The starting design is an 82-residue minibinder with aspartate-rich ends, and it has no well-defined way of sitting on its target, a putative transcription regulator from Clostridium.

Target: MFSLGVIIMAKLIENPKDMIFQSAKSIAKSKGIDKVNIRLVAKDCGIAVGTIYNYFPQKKDLIIAIIEDFWSGAFKEIRKHNAENKDFLAQVTSTYNCLSFYLSNFKENWIHQLSFLKADEKMAGRKKEDEYFENVYGIIVRAIENDPKISENIWDEEFTKEKFASFVFNNMLIMLRSDEKHIGFFIQCLKKILYSK

Starting design: DDDDDDDAAILLAFVVRNAVRALRSFDDDDGEVIKILESKLAFLSFVARRFPNKKFKKAAKPLRRFLRRLIKRYASDDDDDD

Modelled complex:
Amino acid sequence: MFSLGVIIMAKLIENPKDMIFQSAKSIAKSKGIDKVNIRLVAKDCGIAVGTIYNYFPQKKDLIIAIIEDFWSGAFKEIRKHNAENKDFLAQVTSTYNCLSFYLSNFKENWIHQLSFLKADEKMAGRKKEDEYFENVYGIIVRAIENDPKISENIWDEEFTKEKFASFVFNNMLIMLRSDEKHIGFFIQCLKKILYSK
Amino acid sequence: DDDDDDDAAILLAFVVRNAVRALRSFDDDDGEVIKILESKLAFLSFVARRFPNKKFKKAAKPLRRFLRRLIKRYASDDDDDD
């Protein structure tokens, strides 16, 4: 049963789960996702560890929430930015710039930081990311299909839109993990593949 | 054909540069590294077909062989620490 003190704390914190999450996100941004732990979050929030366990039973639940917040926010902006754009290369550029901007809020690229997690936490984080990666593949394939400048004659059994989309996304991931800020060279390569000759 | 040679050099440099980055960035996840290296291998094959440039095909052949060996090495390496 909650007391008057809990009611006062609820007034200071509109949503206790959100307060806990924002603390964990702040720690991930400034110190690294591997530095997120229940005790540090509890101390930062000024609440008991037991209270955090009511919302996030394990550290991996905080990790998953941070990953979900990042990809959900980034994809919302990507969809908004690309909604009426039929230029595939512009959409790849916009997608990359949006992802790069969201990652720049972390001390080190958090995609790289996942390697420092314990095995079960790393597995859970990668699994959540895979759900969002399927959405990225779909966005890229749709961008290819909607660009009238891309000839249908270049696709075949060995060079499919899906394989090309996978190539594009995997290269973006590499560049994001390397903290590459400018993708002009990659776009130049894609242009030569899609539009030359 | 000078533009084609420059394009081939640019594409090869990109593949090499990004393969090195992949090894440095994803060395903690052999499955992910394998996917990325397979993507590079597929890319080289597609460029060779798209750009019938003799210099590109000649230079890309040993690179494809190297990537295949690297993929095999990661697939057989079961030292995952932790």

Every structure and binding effect here is a computed estimate, not a measurement. Residues cited with numbers above 100 are the target's, and the rest are the binder's.

The first round makes I36L/F46Q in the binder's second helix, where neither residue has a reliable partner. Set against the start, the variant is a weaker predicted binder. It also lacks a settled placement, so contacts cannot explain the drop.

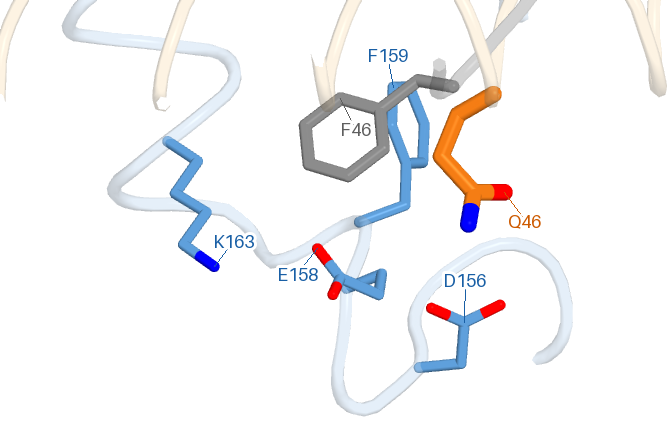
F46Q near target D156, E158, F159 and K163, with the old side chain gray, the new one orange and target residues blue. The close-ups each come from a single predicted structure, whose polar contacts are dashed; the text counts only contacts that most of the models share.

Next, S25Y/F43Y/F51Y puts tyrosines in the first helix, the second helix and a loop, again with no known contacts. Predicted affinity is neither gained nor lost. The placement remains uncertain, and the start stays the current lead.

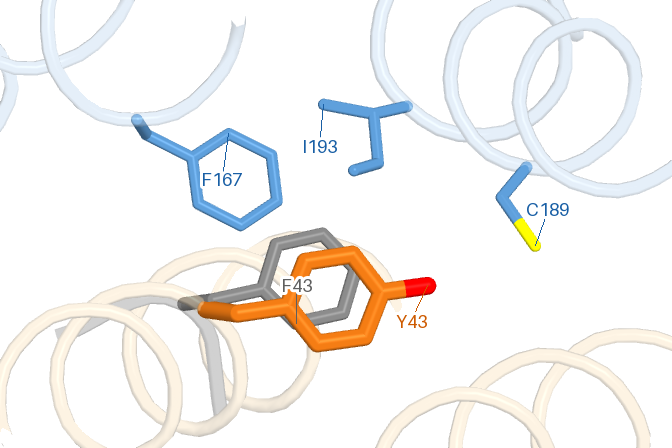
F43Y near target F167, C189 and I193.

Round three, E32F/K40Q, replaces two charged residues of the second helix, neither with a defined partner. The pair seems to help predicted binding greatly and becomes the current lead. The binder now docks, with F32 against target L173 and Q40 hydrogen bonding to N171. Neutral side chains probably cost less to bury here than charges, though the credit is shared.

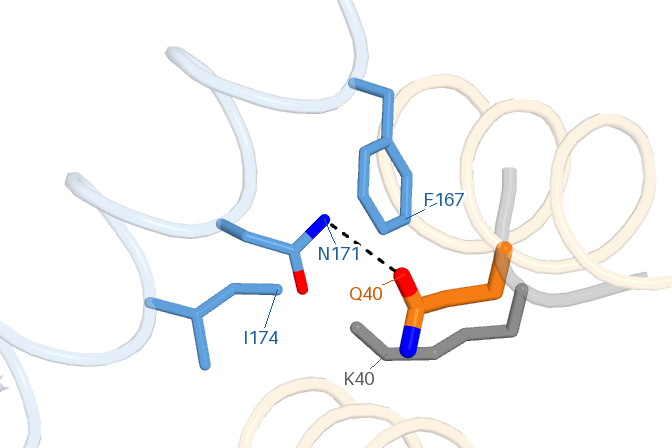
K40Q with target F167, N171 and I174.

D7E/D28N alters two salt bridges, from D7 in the first helix to target K192 and from loop residue D28 to K122. It keeps predicted affinity at about the lead's level and is not retained. E7 preserves its bridge, while N28 makes a backbone hydrogen bond to K122, suggesting that the charge at 28 is dispensable.

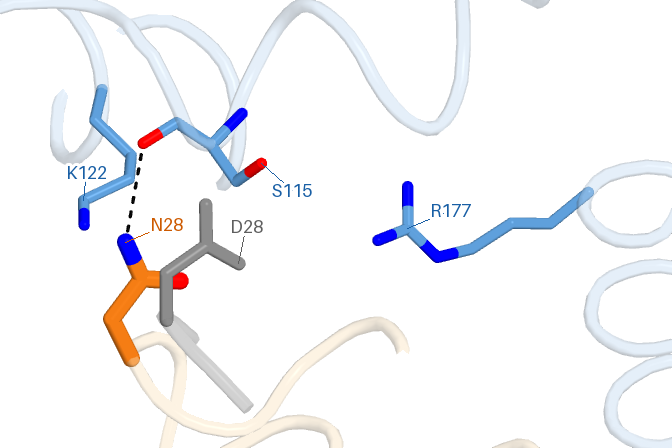
D28N with target S115, K122 and R177.

Round five tries F14M/R21H/D28Q/K35Y. In the first helix, F14 lies against target F167, N171, F185, F186 and C189, and R21 touches I174 and S178 and pairs with E180. D28 pairs with K122, and K35, in the second helix, with D130. One would expect this variant to bind far more weakly than the lead. M14 loses F167 and N171, and the mutated salt bridges disappear, although Y35 finds Y137. Reduced packing and lost charge pairs may both contribute.

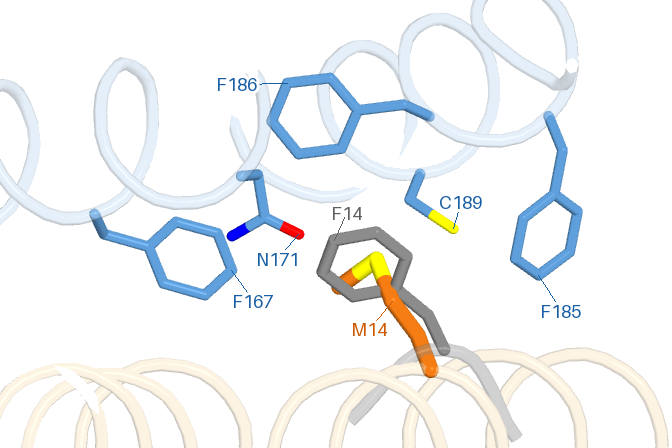
F14M with target F167, N171, F185, F186 and C189.

In D7E/S25D/S39A/F51V, D7 starts out paired with target K192, S25 against R177, S39 hydrogen bonded to N170 and F51 against I193. The computed verdict is stabilizing for binding, and this becomes the current lead. E7 keeps its bridge, V51 rests on K192, D25 has no stable partner and A39 only grazes the surface. Meanwhile F32 gains I174 and R177, and F43 gains C189. The smaller residues may let the second helix seat better.

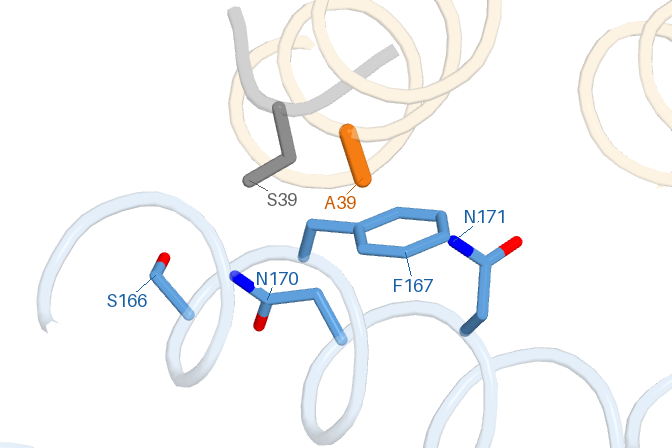
S39A with target S166, F167, N170 and N171.

D29W/F43I changes a loop aspartate paired with target R126 and a phenylalanine resting on F167, C189 and I193. The variant is predicted to be roughly the lead's equal and is set aside. W29 lies on R126 and F133, and I43 reaches F159 and F164 while leaving C189. New hydrophobic contact may offset the lost polar interactions, including that of Q40 with N171.

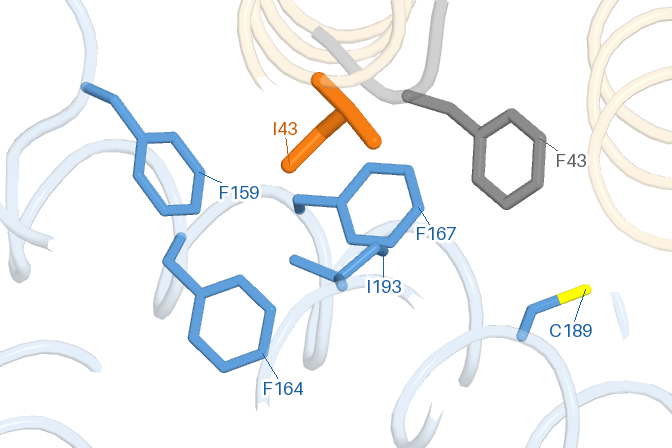
F43I with target F159, F164, F167, C189 and I193.

Round eight is F14K/F26L/Q40S. F14 sits among target N171, F185, F186 and C189, loop residue F26 covers I174 and R177, and Q40 bonds to N171. As a result of these mutations, much predicted affinity is lost, and the docking becomes uncertain. Lysine is a poor match for a largely hydrophobic site, and serine may be too short to reach N171.

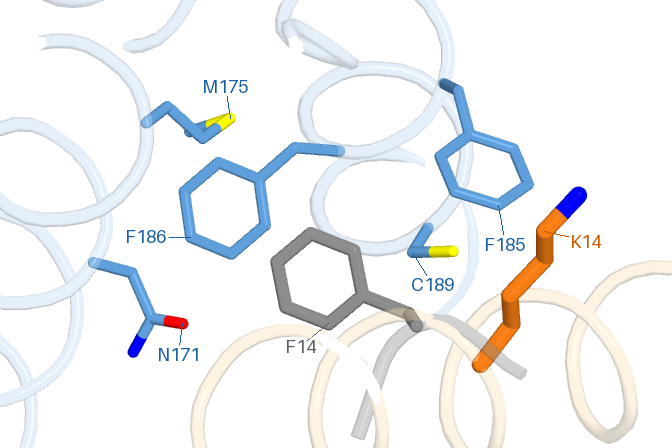
F14K with target N171, M175, F185, F186 and C189.

E7D/D30G/F32A changes the partner of target K192, a second-helix residue without stable contacts, and the ring on I174 and R177. It seems to hurt predicted binding badly. D7 keeps the bridge, but A32 loses touch with the target, and I36, F43 and F46 each shed contact. Losing the ring probably loosens this helix, which glycine may also destabilize.

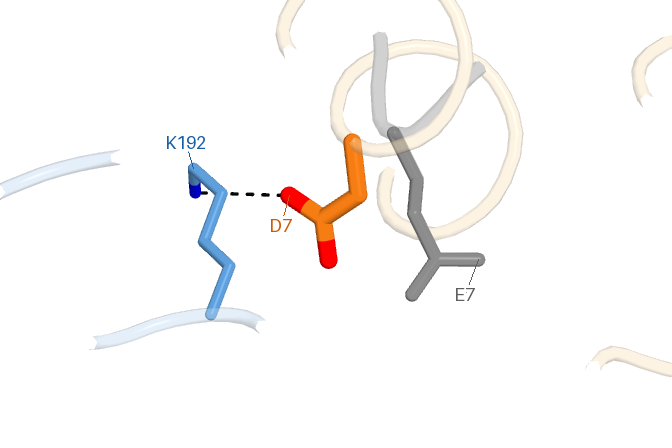
E7D with target K192, the old binder laid onto the new pose.

D28Y/Q40Y replaces an aspartate that brushes target S115 and K122, and the glutamine bonded to N171. Relative to the lead, it lowers predicted affinity. Y28 bonds to R177, and Y40 keeps the N171 bond while adding F167, but the binder shifts and F14 loses N171 and F186. The added bulk may disturb existing packing.

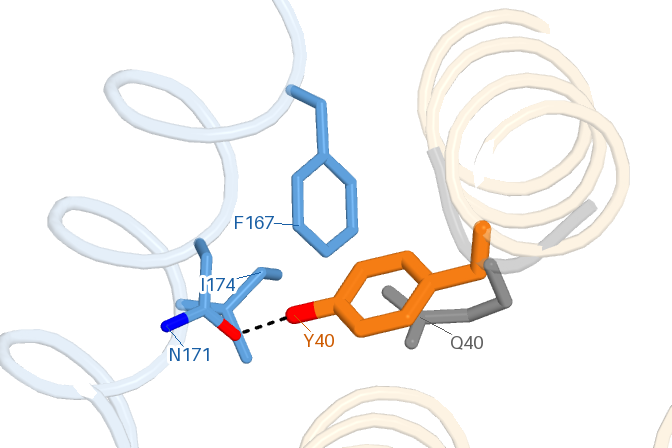
Q40Y with target F167, N171 and I174.

In N18H/A22K/K35E, first-helix N18 starts out bonded to target N171, A22 skims I174, and K35 pairs with D130. One would expect far weaker binding than the lead's. No reliable placement remains. Plausibly, the larger residues crowd the surface around I174 while E35 repels D130.

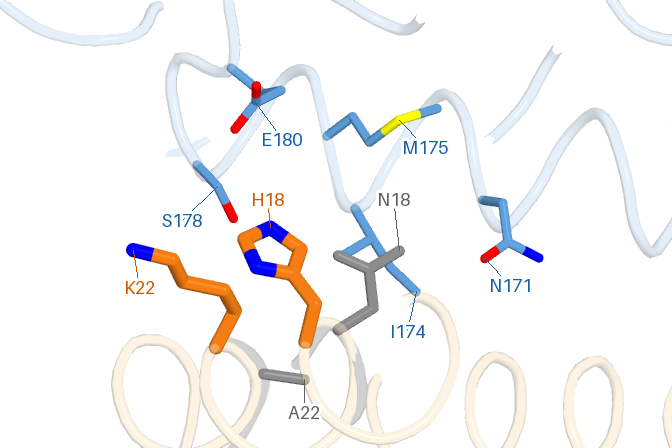
N18H/A22K with target N171, I174, M175, S178 and E180.

Round twelve makes I10R/R21I/A42D. I10 in the first helix rests on target F185, R21 touches I174 and pairs with E180, and A42 in the second helix grazes F167. The modelled effect is stabilizing, giving a new current lead. R10 still contacts F185, I21 lies on I174 and R177, and D42 forms a salt bridge with K163. F14 also gains M175. The new bridge and rearranged packing may outweigh losing E180.

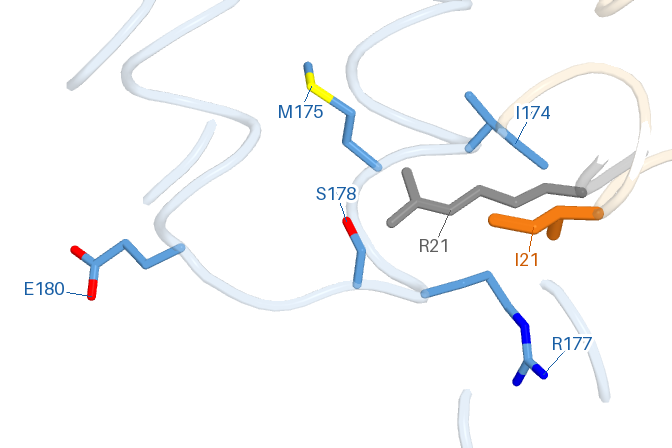
R21I with target I174, M175, R177, S178 and E180.

F32G/F46Q removes two rings, one now on target I111 and R126, the other among F159, F164, F167 and I193. Set against the lead, this is a far weaker predicted binder, with no dependable docking. The likely reason is lost hydrophobic packing at both ends of the second helix.

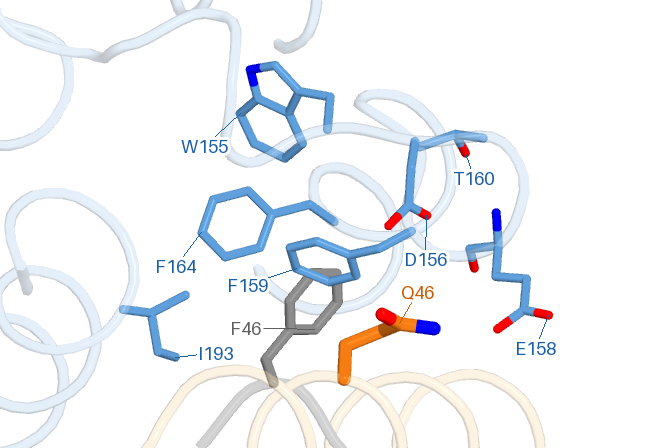
F46Q with target D156, F159, F164 and I193.

R10I/F32I/D42A/V51Y changes the residues touching target F185, I111 and R126, K163 and F167, and K192, respectively. Predicted affinity falls sharply. I10 keeps F185 and Y51 bonds to the K192 backbone, but I32 loses I111 and A42 gives up the salt bridge. Those losses probably outweigh the new bond.

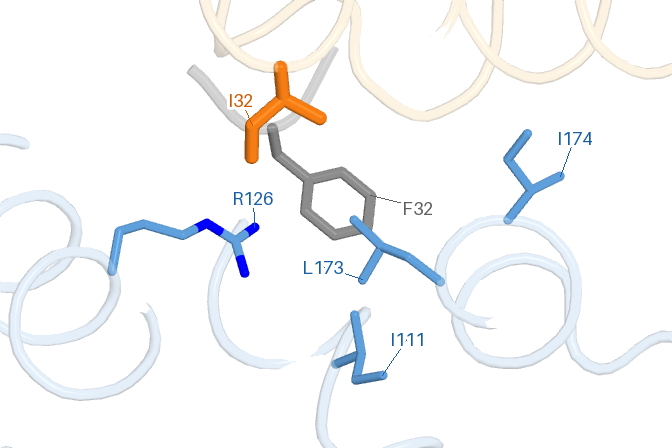
F32I with target I111, R126, L173 and I174.

D25E/F32W enlarges D25, which now contacts target H112 and pairs with R177, and the ring on I111 and R126. This seems to hurt predicted binding. E25 keeps the bridge and a backbone bond to H112, though not the packing there, and W32 adds L173. The contacts offer little explanation.

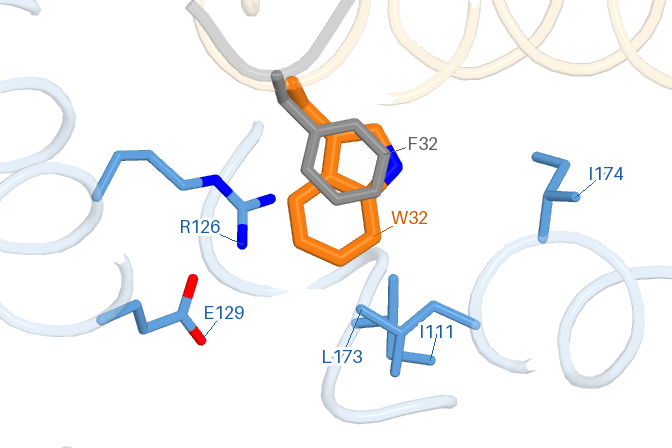
F32W with target I111, R126, L173 and I174.

D25A/D29I/F32Y changes the aspartates paired with target R177 and R126, along with the ring on I111 and R126. With the lead as baseline, it greatly lowers predicted affinity. Both bridges vanish, I29 touches only K122, and Y32 merely brushes I111 and L173. This basic patch probably prefers acidic partners, although the tolerated D29W variant suggests that good packing can compensate at 29.

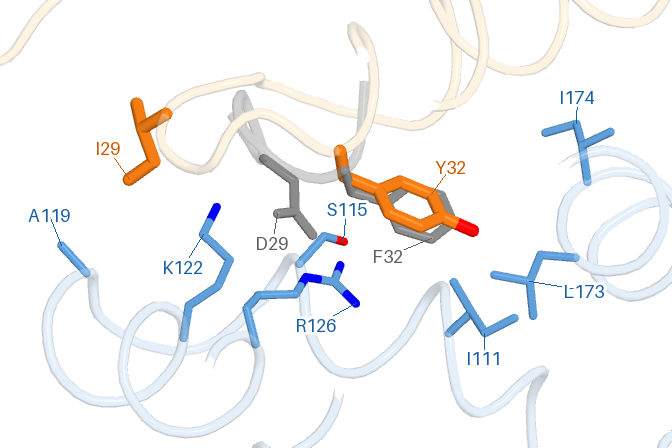
F32Y/D29I with target I111, S115, K122, R126 and L173.

The best design is the lead from round twelve, carrying D7E/I10R/R21I/S25D/E32F/S39A/K40Q/A42D/F51V. It has a confidently modelled interface and is predicted to bind far better than the start.

Final design: DDDDDDEAARLLAFVVRNAVIALRDFDDDDGFVIKILEAQLDFLSFVARRVPNKKFKKAAKPLRRFLRRLIKRYASDDDDDD

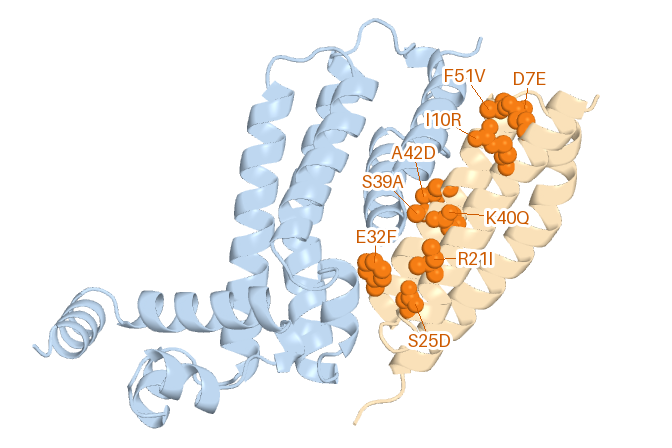
The final complex, with the target pale blue, the binder pale orange and side chains that differ from the start as orange spheres.

For this target, the predictions favor a hydrophobic core with matched charges around it. Binder F14 covers target M175, F185 and F186, I21 and F26 cover I174, and F43 and F46 fill the surface around F167, with isoleucine apparently tolerated at 43. Phenylalanine looks best at 32, since every variant replacing it fares worse, though always alongside other mutations. The amides N18 and Q40 suit target N171. Acids at 7, 25, 29 and 42 meet K192, R177, R126 and K163, while K35 meets D130.

The predictions argue against charged or polar replacements for the rings at 14 and 46, added bulk at 18, 22 or 40, and reversing the charge at 35. Since mutations always come in groups, these preferences are inferences, and a new contact is worth judging by what it displaces elsewhere.